The target was an RNA polymerase sigma-70 region 2 domain-containing protein from Paenibacillus: MDTDELIELVRLHGKSIYGFCYKLTGNKEDTDDLYQETFLKAVKLRPKMDASRNPKAFLISIAIRLHDRRAFGRSAVSGCV

The starting design was a 75-residue minibinder: PLSDREKFRIAKRLFLLLWRLISGPEGPEVPQSTLSSIMSSIIRLVDAIDEDEDDEEIAAAAGGGAAAAYRYYLA

Predicted structure:
Amino acid sequence: MDTDELIELVRLHGKSIYGFCYKLTGNKEDTDDLYQETFLKAVKLRPKMDASRNPKAFLISIAIRLHDRRAFGRSAVSGCV
Amino acid sequence: PLSDREKFRIAKRLFLLLWRLISGPEGPEVPQSTLSSIMSSIIRLVDAIDEDEDDEEIAAAAGGGAAAAYRYYLA
């Protein structure tokens, strides 16, 4: 998957993924952060996203996982760290 | 040399710029070469960051990602 294909994914799916991130987080600041990290992770893992043949579902899966890591991981006592 | 934290921070800012250009009122007027240059920079940065546990779990779950998406996206 090359740069033009990745740009097209952002054009095609960007707004719907942003809306999905907003449903998960409920506010603009957390949405913007989750949205950026979701797409950056997808870019890093782009060979797997391409192999999946379903980039929208791949993006949604990333958003869910990153969101769950933040909420679920923080529920564990992190202490002073 | 940039740390992985600095690479990630820069990549986030570049993606924000890319998104503003694509989604803004001038989006159709932005040259594709400009967008490609920004995306190439993002790719170089994220490819240079070490893999973490999320990367491995997402890659391994690629075949199962539809079930997770169903739970959140359709519920």

The site lay on the target's helices. The binder's first two helices covered hydrophobic target residues such as Ile7, Val10, Leu40 and Val43, while a loop and the third helix faced the target's basic Lys41, Lys44, Lys48, Arg65 and Arg69. All structures and binding outcomes here were computed, and none was measured.

## Design 1: L16R and D54E

L16R with D54E left predicted binding about the same, so the starting design stayed. Binder position 16 only grazed the target's Gln36 with either side chain. The longer Glu54 traded salt bridges with the target's Arg65 and Arg69 for one with Lys41, which the binder's Asp52 lost.

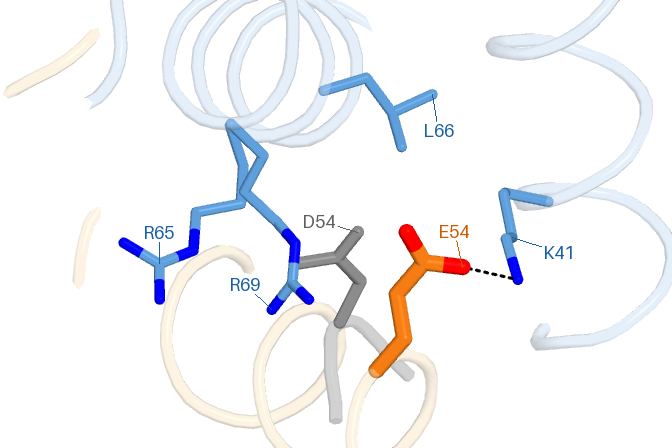
D54E is shown near target Lys41, Arg65 and Arg69, with the old side chain gray, the new one orange and target residues blue. These views use one predicted model apiece and draw its polar contacts as dashes; the text goes by what most predictions agree on, which may be fewer bonds.

## Design 2: W19D, S23R, G27A and G64R

Together, W19D, S23R, G27A and G64R were predicted to improve binding, making this the best design so far. The binder's Trp19 had covered target Val10, Gly14, Lys15 and Tyr35, whereas the small Asp19 hydrogen-bonded to Tyr35. Arg23 reached where serine had not, lying against Gly14 and also bonding to Tyr35. Polar partners may suit that tyrosine's hydroxyl, though no replacement was isolated. Binder positions 27 and 64 made no steady contact.

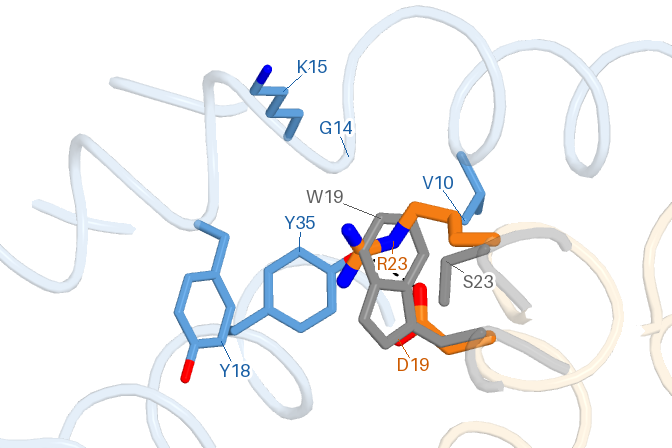
W19D and S23R are shown with target Val10, Gly14, Lys15 and Tyr35.

## Design 3: D4Y and R5V

Computed binding went down with D4Y and R5V, and both were dropped. Neither new side chain held a contact, and the old Arg5 had only brushed the target's Val77. The binder's distant Glu57 slipped off target Arg65, but the contacts offered no clear explanation.

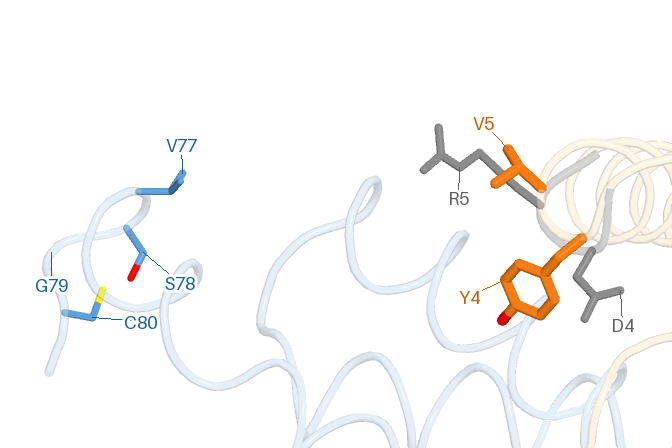
R5V and D4Y are shown near the target's Val77 through Cys80.

## Design 4: D19Y and E51W

The calculation disfavored D19Y with E51W, so Design 2 stood. Tyr19 rested against the target's Gly14 and Tyr35 but lost the hydrogen bond, and the binder's Arg23 left Gly14. Trp51 spread over target Leu40, Lys41 and Lys44, while the binder's Lys12 lost its salt bridge to Glu37. The added bulk may have disturbed more useful contacts than it supplied.

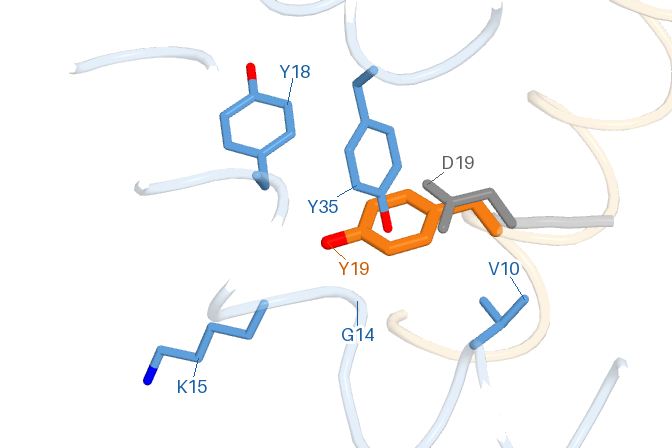
D19Y is shown with target Gly14, Lys15 and Tyr35.

## Design 5: F8E, Q32I, S40T and A59I

F8E, Q32I, S40T and A59I made little difference to computed binding and were not kept. Glu8 put a negative charge beside the target's Glu37, where phenylalanine had packed, and Ile32 could not hydrogen-bond to target Asp4. Ile59 added packing on target Leu45, perhaps compensating. Thr40, like serine, hardly reached target Thr3.

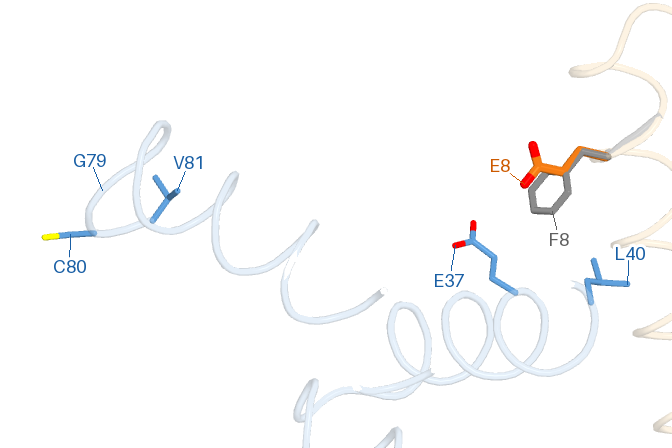
F8E is shown with target Glu37, Leu40 and Val81.

## Design 6: R23F and D52V

With R23F and D52V, the prediction barely moved, and Design 2 remained the best design so far. Phe23 exchanged the hydrogen bond to target Tyr35 for broader packing across Val10, Arg11, Gly14 and Lys15. Val52 gave up the salt bridge to target Lys41, but the binder's Glu51 and Asp54 took over, suggesting that these acids could cover for one another.

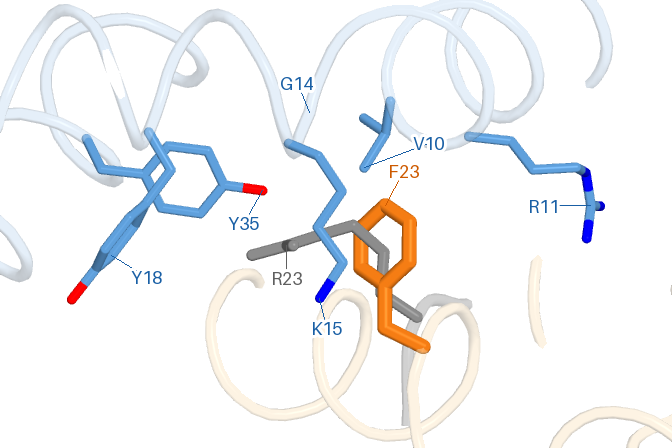
R23F is shown with target Val10, Arg11, Gly14, Lys15 and Tyr35.

## Design 7: F8L, D19W, R23S and S36R

The combination of F8L, D19W, R23S and S36R was predicted to bind about as well as Design 2 and was set aside. Binder positions 19 and 23 returned to their starting residues and contacts. Leu8 left target Glu37 and Leu40 for Val81, and Arg36 turned a hydrogen bond with target Asp4 into a salt bridge. Either that bridge offset the reversions, or the Asp19 and Arg23 pair mattered less than it had seemed.

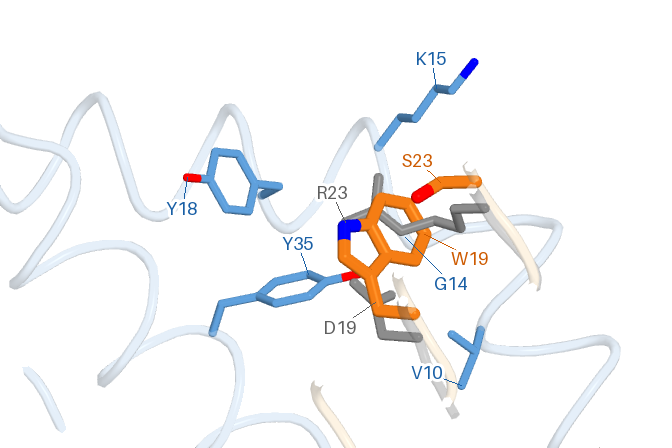
D19W and R23S are shown with target Val10, Gly14, Lys15 and Tyr35.

## Design 8: I42V, D54H, Y70R and Y73R

I42V, D54H, Y70R and Y73R had no clear effect on predicted binding, and none was retained. His54 still touched target Arg69 but formed no salt bridges. The arginines abandoned the tyrosines' packing on target Phe20, Lys56 and Ile60, suggesting that the binder's fourth helix contributed little. Binder position 42 stayed marginal.

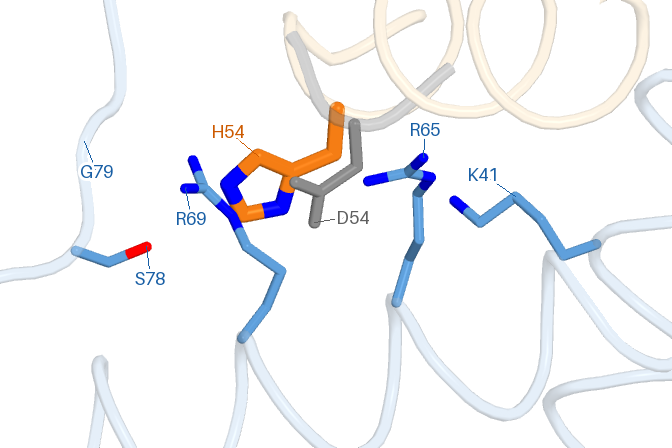
D54H is shown with target Lys41, Arg65 and Arg69.

## Design 9: A11L and R23Y

Computed binding held level with A11L and R23Y, leaving Design 2 in place. Tyr23 lost arginine's bond to target Tyr35 but packed more widely and hydrogen-bonded to the backbone around Val10, Arg11 and Gly14. Leu11 sat on target Leu40 as alanine had, while the binder's Phe8 and Lys12 lost that contact, possibly through crowding.

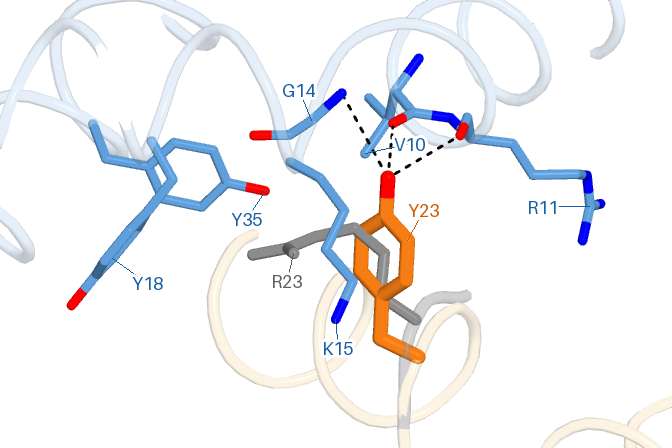
R23Y is shown with target Val10, Arg11, Gly14 and Tyr35.

## Design 10: L16R and I22A

L16R with I22A was predicted to boost binding and became the best design so far. Arg16 again only skimmed target Gln36. Ala22 gave up isoleucine's packing on target Ile7, Val10 and Arg11, but the binder's Leu18 now reached Val10, and Arg23 reached Val10 and Arg11. The smaller residue may have let its neighbors settle closer, although I22A was never tested alone.

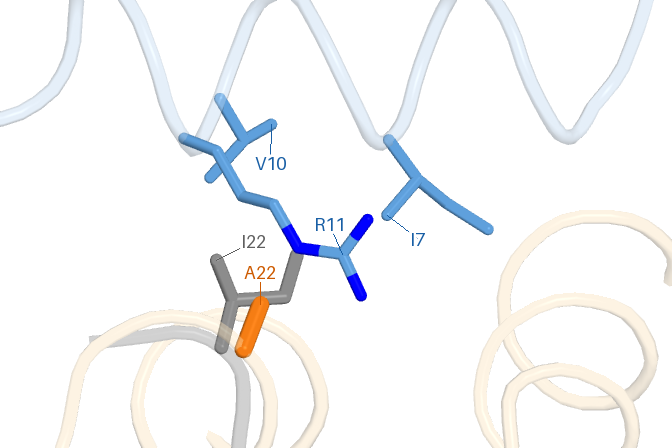
I22A is shown with target Ile7, Val10 and Arg11.

## Design 11: V46I and D50E

V46I and D50E were neutral in the calculation and were not adopted. Ile46 extended valine's packing on target Val43 and Lys44 to Leu40. Glu50 kept the hydrogen bond to Lys44, as suited a contact made through the backbone, though the binder's Ile49 lost its own.

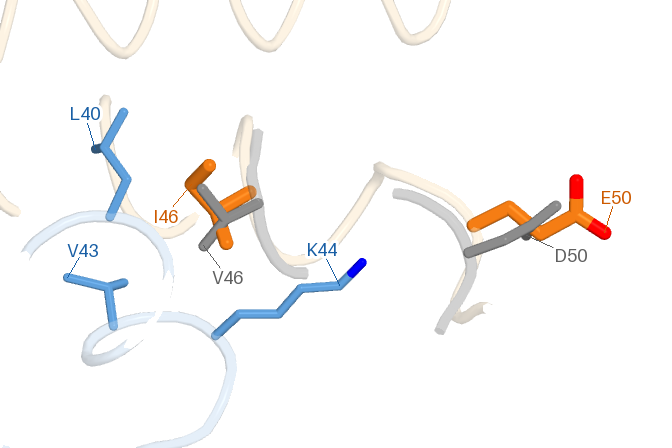
V46I and D50E are shown with target Leu40, Val43 and Lys44.

## Design 12: D54H and A69N

Predicted binding was essentially unchanged by D54H and A69N, so Design 10 stood. His54 again forfeited the salt bridges to target Arg65 and Arg69, while Asn69 turned a glancing contact with target Ser61 into a hydrogen bond. Together with Design 8, this suggested that binder position 54 did not need an acid.

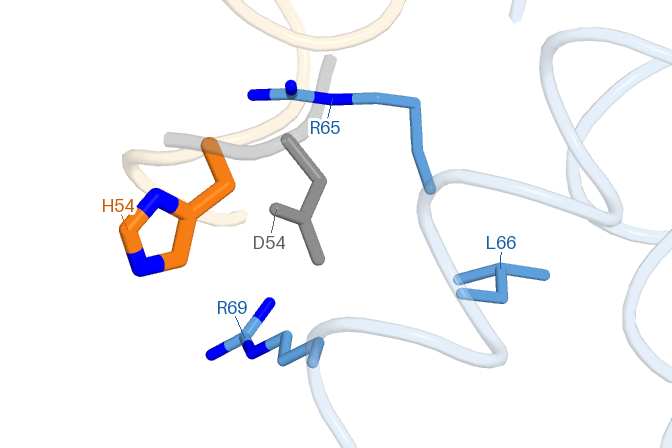
D54H is shown with target Arg65, Leu66 and Arg69.

## Design 13: R23I and D47N

R23I and D47N were predicted to impair binding and were discarded. The shorter Ile23 touched only target Arg11, losing Val10, Gly14 and the bond to Tyr35. Uncharged Asn47 lost the salt bridge to target Arg46. Either loss could have been responsible.

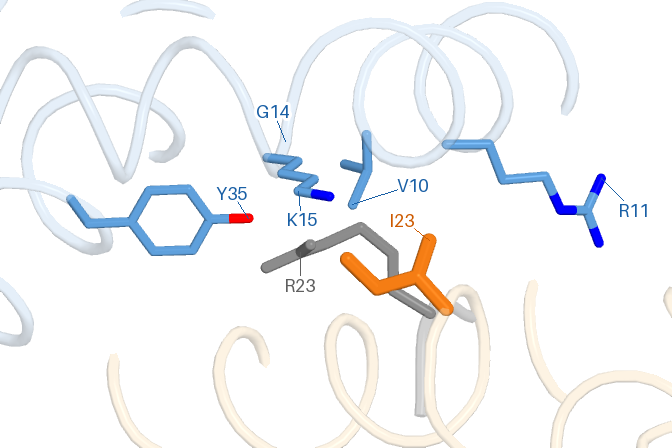
R23I is shown with target Val10, Arg11, Gly14 and Tyr35.

## Design 14: F8Q and G63D

The calculation favored F8Q with G63D, and this became the best design so far. Gln8 replaced phenylalanine's packing on target Glu37, Leu40 and Val81 with a hydrogen bond to Glu37, which an amide can donate without the repulsion a glutamate brings. Asp63 formed a salt bridge with target Lys48, where glycine had offered nothing. Both plausibly helped, but their shares could not be separated.

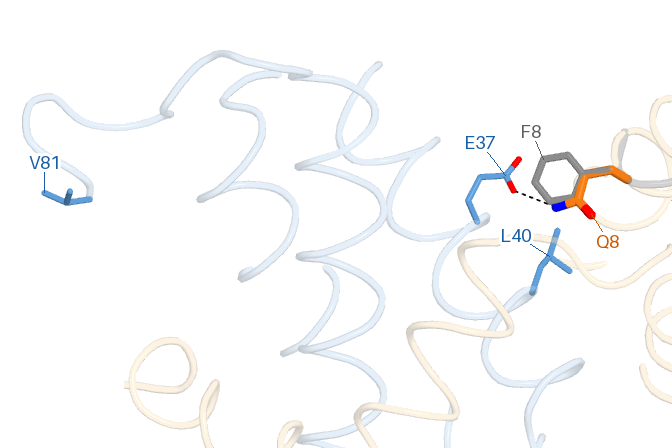
F8Q is shown with target Glu37, Leu40 and Val81.

## Design 15: A11L, R23W, S40G and D47E

Computed binding fell sharply with A11L, R23W, S40G and D47E, and Design 14 stayed. The complex could not be modelled reliably, so the cause was unclear. The original residues had touched target Leu40, the patch around Tyr35, Thr3 (faintly) and Arg46, respectively. Leu11 had been tolerated in Design 9, so suspicion fell more on tryptophan's bulk, a helix-loosening glycine or the lengthened acid.

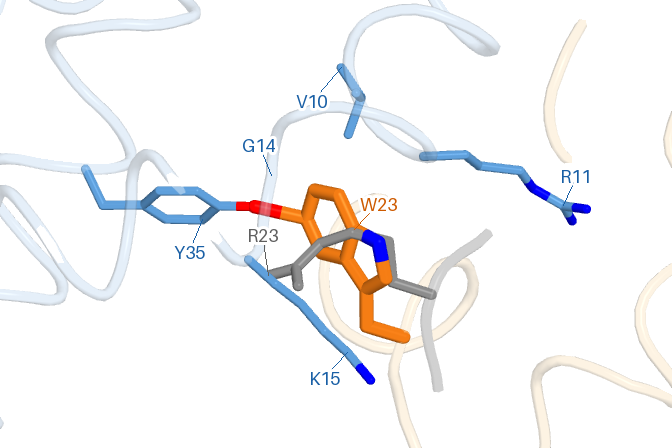
R23W is shown with target Val10, Arg11, Gly14 and Tyr35.

## Design 16: D47N and I49Y

The design carrying D47N and I49Y was predicted to bind far worse and was rejected. Asn47 reduced the salt bridge with target Arg46 to a hydrogen bond. Tyr49 leaned on target Lys44 but lost the backbone hydrogen bond to it. Farther away, binder Gln8 left target Glu37 and binder Ile58 left target Phe58, hinting at a wider shift.

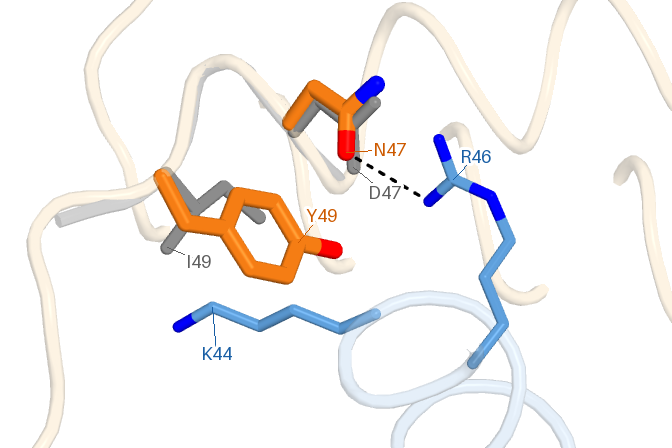
D47N and I49Y are shown with target Lys44 and Arg46.

## What the predictions favored

The best design overall was Design 14, carrying F8Q, L16R, W19D, I22A, S23R, G27A, G63D and G64R. It was predicted to bind far better than the start, with a confidently modelled interface.

Its sequence was: PLSDREKQRIAKRLFRLLDRLARGPEAPEVPQSTLSSIMSSIIRLVDAIDEDEDDEEIAAAADRGAAAAYRYYLA

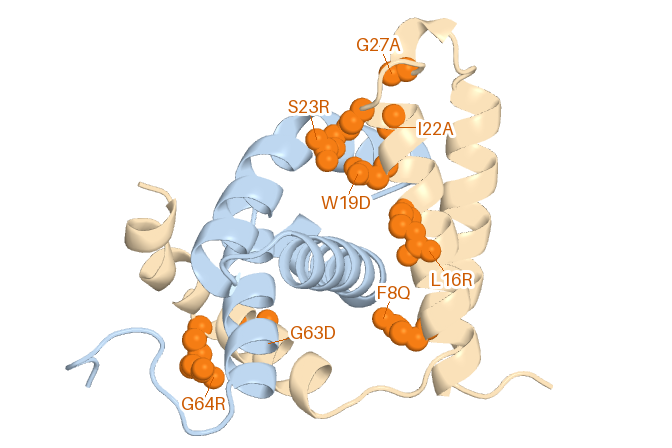
The final complex is shown with the target pale blue, the binder pale orange and the side chains that differ from the start as orange spheres.

The predictions favored a hydrophobic center bordered by matched polar groups. The binder's Phe15, Leu35, Met39, Ile43 and Ile58, never varied, covered nonpolar target residues including Leu6, Ile7, Val10, Phe39 and Leu45. Around them, binder Gln8 and Lys12 met target Glu37, Asp19 and Arg23 met Tyr35, and Asp47, Asp55 and Asp63 met the basic Arg46, Lys41, Lys44 and Lys48.

On the binder, the favored pattern included a small residue at 22 and a far-reaching one at 23, where arginine, phenylalanine and tyrosine all served. Positions 52 and 54 and the fourth helix appeared forgiving. The calculations argued against replacing Asp47, since every design that did so was predicted to bind worse, and for caution with isoleucine or tryptophan at 23 and aromatics at loop positions 49 and 51. Because replacements always came in groups, each of these preferences remained an inference.